# Side-chain preferences of a minibinder against a fructose-specific PTS IIA component

The target was the fructose-specific IIA component of the phosphotransferase system (PTS) from Enterobacterales, possibly a single domain of the full protein.

Target sequence: MSFLNANAVNLNIGGNSAYSVLKNLAAMAADLGYINDKQAFMQTLLLREQNHSTGFGSGVAVPHGKSVAVVKPFVLFARSTLDIDWKAMDGEGVNCWICIGIPEIGGEEQVNVISTLCRKIIHQDFIQQLKTGNAQDVVALLNQTLS

The binder was a minibinder of 80 residues with three helices.

Starting sequence: SRRERRRRIRRLIRRLQAAIEEQEELAAEAQAAQERARRRGGGRAASLAIFREWQRKGFMGSPAIHAYKGVVQDLRRQLA

Here is the predicted structure of the unmutated complex.
Amino acid sequence: MSFLNANAVNLNIGGNSAYSVLKNLAAMAADLGYINDKQAFMQTLLLREQNHSTGFGSGVAVPHGKSVAVVKPFVLFARSTLDIDWKAMDGEGVNCWICIGIPEIGGEEQVNVISTLCRKIIHQDFIQQLKTGNAQDVVALLNQTLS
Amino acid sequence: SRRERRRRIRRLIRRLQAAIEEQEELAAEAQAAQERARRRGGGRAASLAIFREWQRKGFMGSPAIHAYKGVVQDLRRQLA
């Protein structure tokens, strides 16, 4: 299964707050045709963050949501030169986002993606590749990791 | 078949609930270890080191636990 291509990777996403980064992630998903209602998906992402932060630690957050706006399950990746407060578990700022969209019917893929990422984020070489790799490096890494 | 899909969903719910319970137990153990370190005068660095130790033992953290709970809720709605 191929999750990502280079179009689903943004190595310089804008935004200086959690709200603005989530807005830009939803815009990215919409531009790629992954969602058919940007505002609905953005609201889903916001609501998920309000309950318990998706900031896993080591600079990585995993914004995710299940929505009727999602056309098919997707994963996209974004990185920033800024550290954004995400209320992450380790108290560090976040500059990498793995965003997951799940359509209203389904849910099994979300479990596998999140579980795999939790196991990988403790490895420094994985984190370093997300933080410094070019688009092809990140695509290869994530497709290998999530396959 | 519809019956086969429902059986698969029920099995997945049971597996996810078991994983949630394991994770909540790990969270409680990590919190207890952090509390003991705090009583001995440990600061934020000690607390973070304990958290990292539990990550290596398989603790996925609150974000993952809540994602799993959301999937269980959704799967139960599919069975309703």

The site on the target included a helical stretch bearing E108, V111, N112, I114, S115, C118 and R119, with G106 and I122 in flanking loops. It extended to K66 on a strand and to loops carrying H52, T54, F56, S58, M89 and D90.

All structures and outcomes described here came from computation, and none was measured. Each design made one swap in the reference, meaning the best design up to that point.

## 1. V71L

Leucine replaced V71 in binder helix 3. The starting design had no reliable placement on the target, so the valine had no assignable contacts. The new design ranked far better and became the reference. L71 rested against target V111 and I114, and its longer side chain probably reached this hydrophobic patch more readily than valine could.

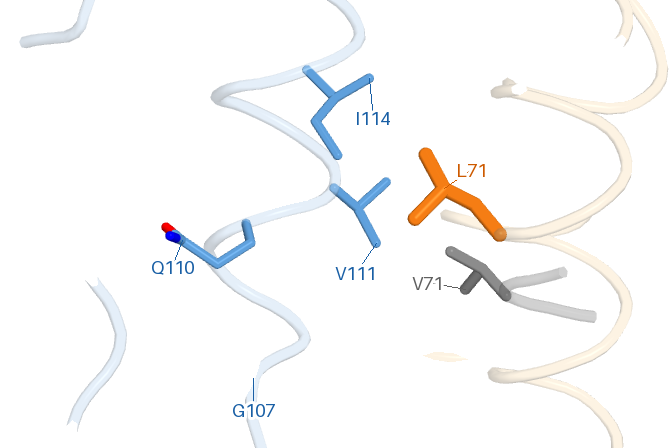
V71L near target G107, Q110, V111 and I114, with the old side chain in gray, the new one in orange and target residues in blue. These views use one predicted model apiece and draw its polar contacts as dashes; only those that persist from model to model count as bonds in the text.

## 2. F51K

In binder helix 2, F51 lay against target M89 and was swapped for lysine. The design scored far below the reference and could no longer be docked with confidence. An aromatic ring is a good partner for methionine, and a flexible, charged side chain was probably a poor substitute. F51 was retained.

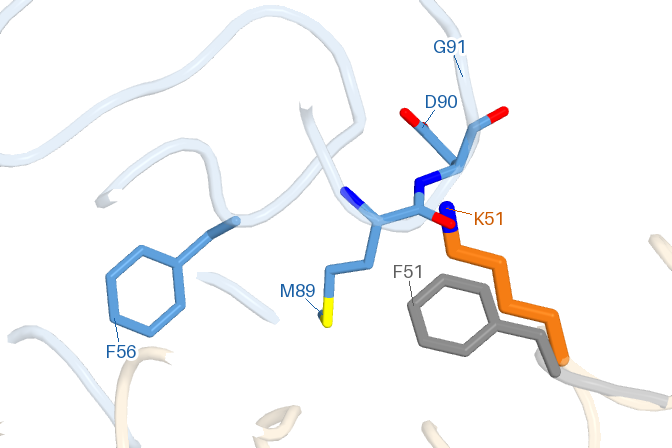
F51K laid onto the reference pose, beside target F56, M89, D90 and G91.

## 3. A18E

A18, in binder helix 1, had no consistent contact with the target and was changed to glutamate. The ranking stayed about the same, and the swap was not carried forward. E18 also found no lasting partner, which may explain why the added size and charge were tolerated.

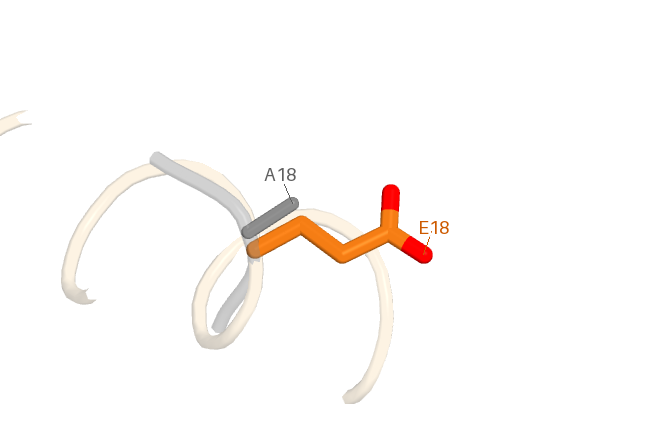
A18E, with no target residue near enough to be drawn.

## 4. R52H

Histidine took the place of R52 in binder helix 2, which had formed a salt bridge with target D90 and a hydrogen bond to target S58. The swap was predicted to impair binding greatly and was dropped. No dependable binding mode remained. Being shorter and mostly neutral, histidine probably could not sustain the pairing with D90.

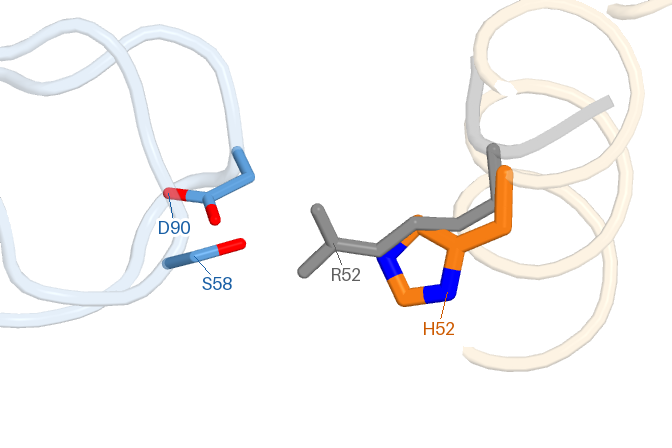
R52H beside target S58 and D90.

## 5. H66F

H66 in binder helix 3 leaned on target H52 and hydrogen-bonded to target N51 and H52. With phenylalanine in its place, the design came out far behind in the prediction, and the reference stood. F66 still touched H52, but its ring could not make the hydrogen bonds. This suggested that ring contact alone was insufficient here.

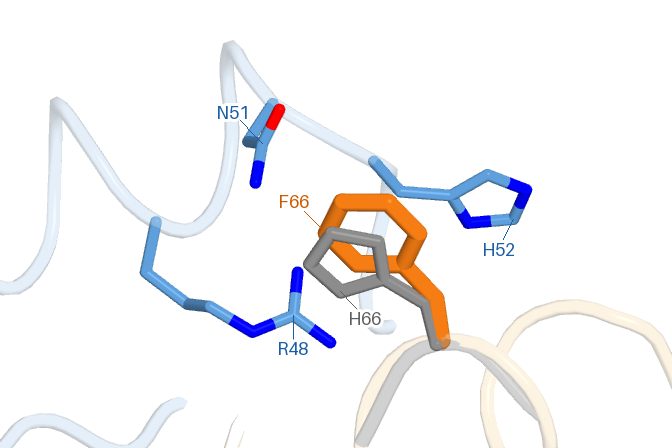
H66F with target R48, N51 and H52.

## 6. H66R

The same binder histidine, the partner of target N51 and H52, was next swapped for arginine. This design ranked far lower than the reference, and its position on the target was uncertain. Arginine can donate hydrogen bonds but is long and charged. Taken with H66F, the result pointed to a need for a compact ring that is also polar, and H66 stayed.

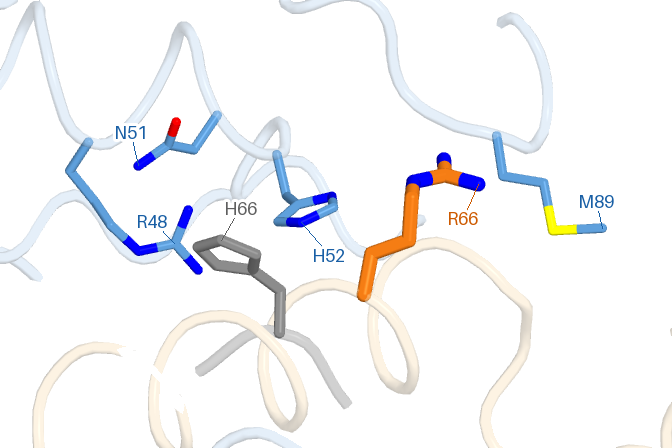
H66R with target R48, N51, H52 and M89.

## 7. R15H

R15 in binder helix 1, which donated a hydrogen bond to target N112, was changed to histidine. The design ranked far worse and was set aside. The model gave no trustworthy arrangement of the complex, perhaps because histidine was too short to reach N112.

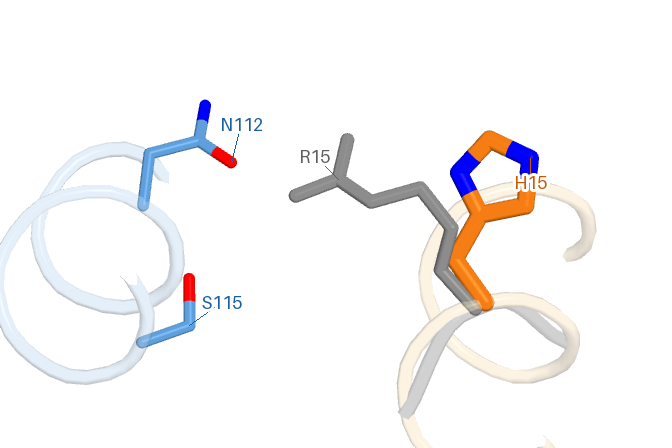
R15H laid onto the reference pose, near target N112 and S115.

## 8. Q78R

Near the end of binder helix 3, Q78 only grazed target K66, G106 and E108. Swapping it for arginine gave a design that scored far below the reference, so Q78 was kept. R78 hydrogen-bonded to the backbone of G106 but brought its positive charge close to K66. Elsewhere, binder R44 lost its hydrogen bond to the backbone of target D90. Repulsion and that loss may have outweighed the new bond.

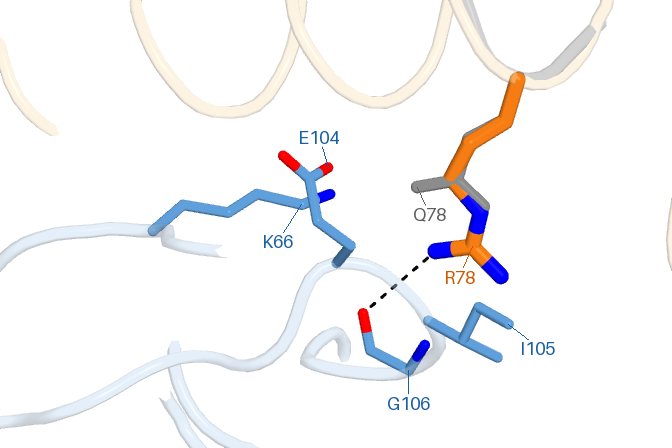
Q78R near target K66, E104, I105 and G106, with the old binder laid onto the new pose.

## 9. Q78L

Leucine was then placed at binder Q78, where glutamine made light contact with target K66, G106 and E108. A large impairment of binding was predicted, and the swap was not adopted. The binder had no well-defined placement. The glutamine's slight contacts did not readily explain this, although both swaps were consistent with a preference for a neutral polar group.

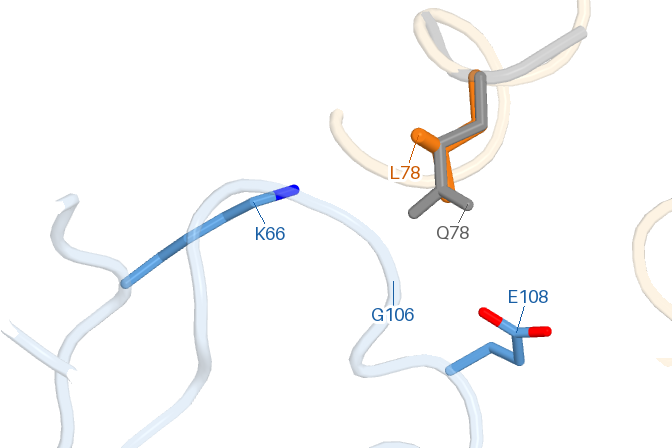
Q78L laid onto the reference pose, beside target K66, G106 and E108.

## 10. L75I

L75 in binder helix 3 sat against target E108 and V111 and was exchanged for isoleucine. The design ranked far lower, with no reliable docking, and L75 remained. The two side chains are isomers, so shape was the likely cause. Isoleucine branches next to the backbone, which moves its bulk inward and suits a helix less well.

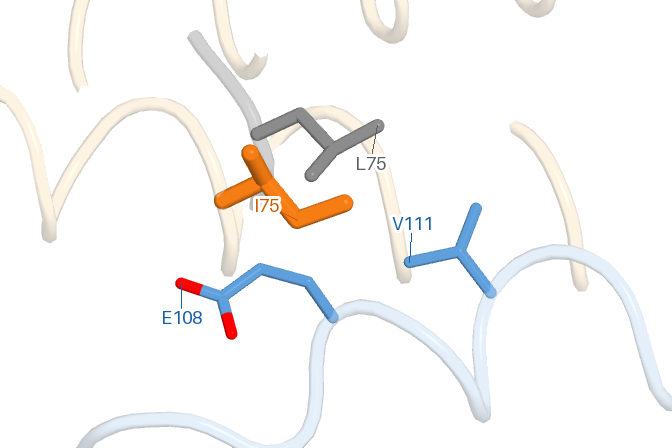
L75I beside target E108 and V111.

## 11. R15L

Binder R15, the hydrogen-bond partner of target N112, was swapped for leucine. In the prediction, this design fell far behind the reference and was discarded. Its binding mode was unresolved. A leucine side chain cannot form hydrogen bonds and presumably had little to offer the amide of N112.

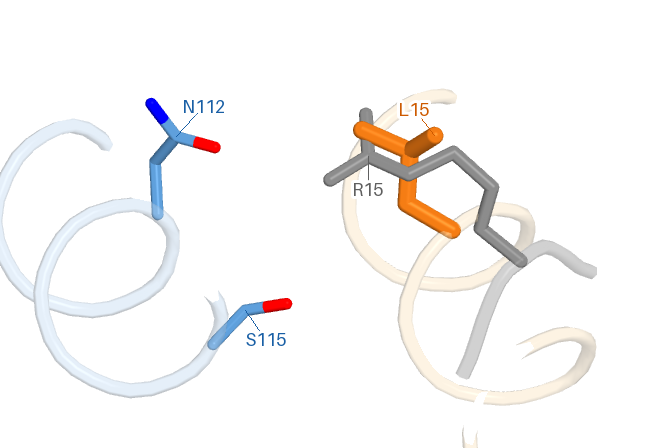
R15L near target N112 and S115.

## 12. D74Q

Glutamine replaced D74, which lay against target K66 from binder helix 3. The design ranked far worse, leaving the reference unchanged. Q74 still touched K66, while binder L12 lost contact with target V111. Removing a negative charge beside a lysine might seem the obvious cause, but the reference showed no salt bridge there. The local contacts left the result unexplained.

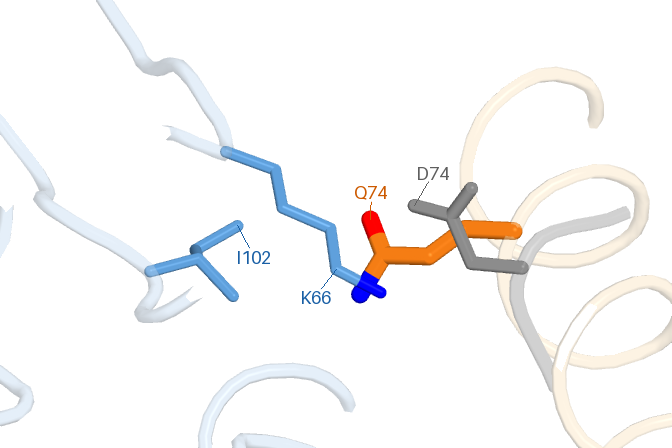
D74Q with target K66 and I102.

## 13. R15Y

Tyrosine was introduced at binder R15, in place of the arginine that bonded to target N112. The design scored far below the reference and was not kept. The binder sat differently on the target, with Y15 against target F56 and M89, so these contacts belonged to another binding mode. Histidine, leucine and tyrosine together suggested that the reference arrangement relied on the long, flexible hydrogen-bond donor that arginine supplies.

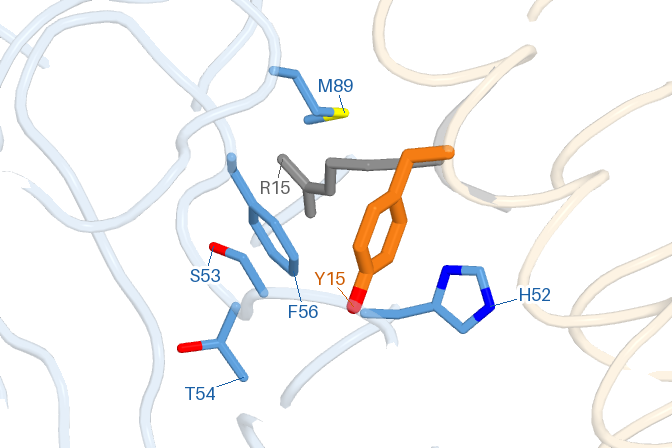
R15Y near target H52, S53, T54, F56 and M89, with the old binder laid onto the new pose.

## 14. R5N

Early in binder helix 1, R5 formed a salt bridge with target E108. Its replacement by asparagine was predicted to impair binding severely, and the arginine was retained. The variant could not be placed with any certainty. Asparagine probably lacked both the charge and the reach to hold this end of the helix to E108.

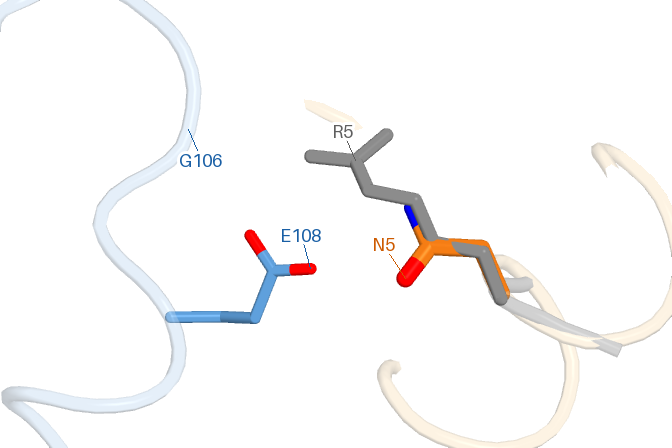
R5N laid onto the reference pose, near target G106 and E108.

## 15. L71I

Binder L71, in contact with target V111 and I114, was changed to isoleucine. The design came out far behind in the prediction, so leucine stayed. I71 touched the same residues, and binder D74 gained a salt bridge with target K66, but binder R44 lost its hydrogen bond to the backbone of target D90. Isoleucine and the original valine both branch next to the backbone, a shape that may have seated helix 3 less well on the patch.

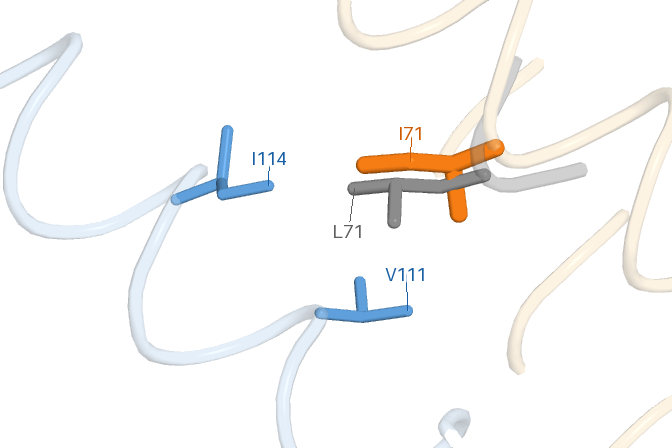
L71I beside target V111 and I114.

## 16. G61I

G61, in the binder loop between helices 2 and 3, just brushed target M89 and was swapped for isoleucine. The design ranked far lower and was dropped. No convincing complex was modelled. A bulky side chain may have crowded the target, or the loop may have needed a backbone conformation that favors glycine.

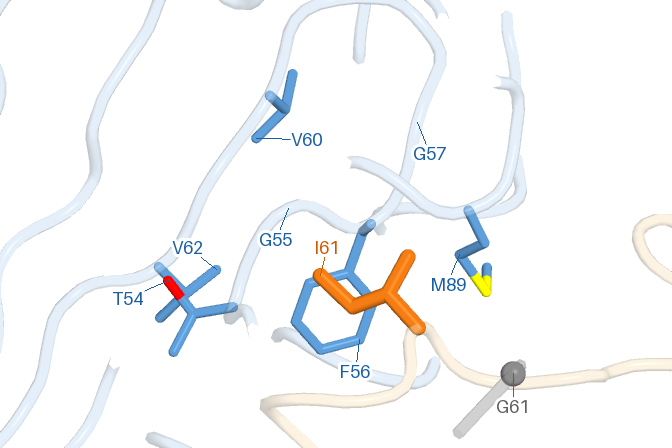
G61I laid onto the reference pose, among target T54, G55, F56, G57, V60, V62 and M89.

## 17. M60Q

In the same binder loop, M60 rested on target C118, R119 and I122 and was replaced by glutamine. This design ranked better and became the reference, now carrying V71L+M60Q. Q60 had the same neighbors, so the contacts alone did not explain the gain. An amide of similar length may have preserved the fit while better suiting the polar surroundings of R119.

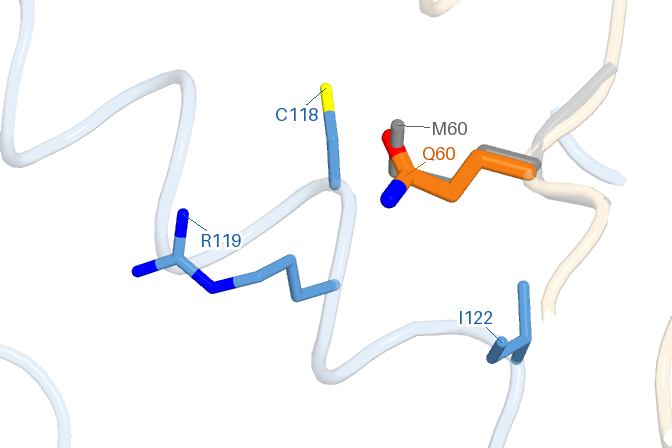
M60Q beside target C118, R119 and I122.

## 18. R52E

In the new reference, binder R52 lay against target D90 and formed a salt bridge with it. Changing it to glutamate gave a design that ranked far worse and was not taken forward. The binder's placement became uncertain, plausibly because glutamate repelled D90. As with R52H, the result suggested that this position needed a positive charge.

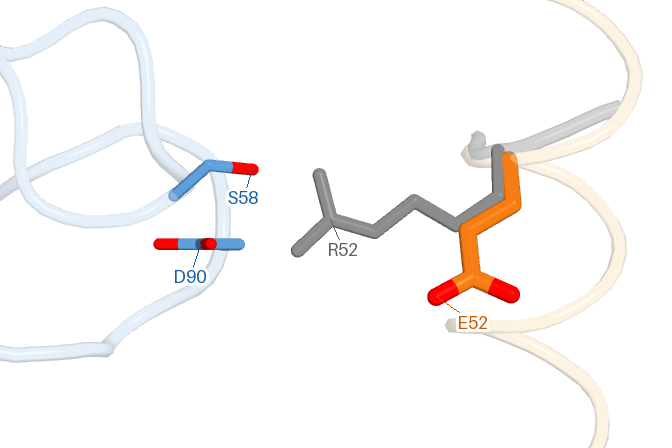
R52E laid onto the reference pose, near target S58 and D90.

## 19. D74P

Proline replaced binder D74, the helix 3 residue touching target K66. The design scored about level with the reference, which was kept. P74 maintained the K66 contact, although binder L75 no longer touched target V111. Proline usually disturbs helices, but may have cost less this near the chain's end. Its tolerance argued against a required negative charge, and the contacts did not show why glutamine had fared so much worse on the earlier reference.

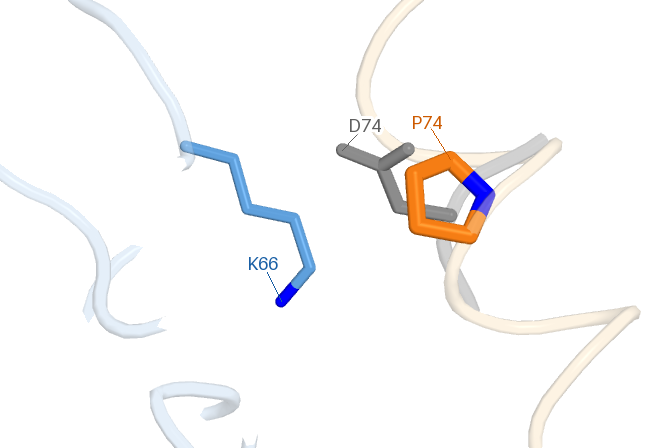
D74P beside target K66.

## The best design and what the predictions favored

The best design was V71L+M60Q, which ranked far better than the start and had a confidently predicted interface.

Its sequence: SRRERRRRIRRLIRRLQAAIEEQEELAAEAQAAQERARRRGGGRAASLAIFREWQRKGFQGSPAIHAYKGLVQDLRRQLA

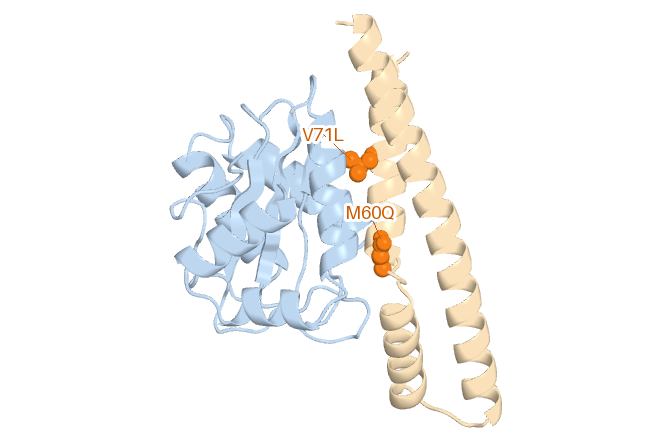
The whole complex, with the target in pale blue, the binder in pale orange and the side chains changed by V71L+M60Q as orange spheres.

The predictions favored a binder that covered the hydrophobic patch around target V111 and I114 with leucines. Binder L71 and L75 were sensitive to shape, since even isoleucine ranked far lower at either position. Binder L12 and L16 also touched V111, Y68 lay on target S115 and C118, and binder P63 and A64 met target F56, although none of these was varied. Against target M89, the aromatic binder F51 was much preferred to lysine.

Around these contacts, the predictions favored well-matched polar groups. Arginine was preferred at binder positions 5 and 52, opposite the acidic target residues E108 and D90, and at position 15, opposite target N112. Binder H66 supplied a polar ring for target H52. Glutamine was the best residue tried at binder position 60, near target R119, and at position 78, where it hydrogen-bonded to the backbone of target G106 in the best design.

The changes to avoid, according to the predictions, were removing those arginines, placing like charges beside target D90 or K66, using side chains branched next to the backbone at binder positions 71 and 75, and adding bulk at binder G61. Binder position 74 accepted aspartate or proline but not glutamine, while position 18, with no steady partner on the target, accepted either alanine or glutamate.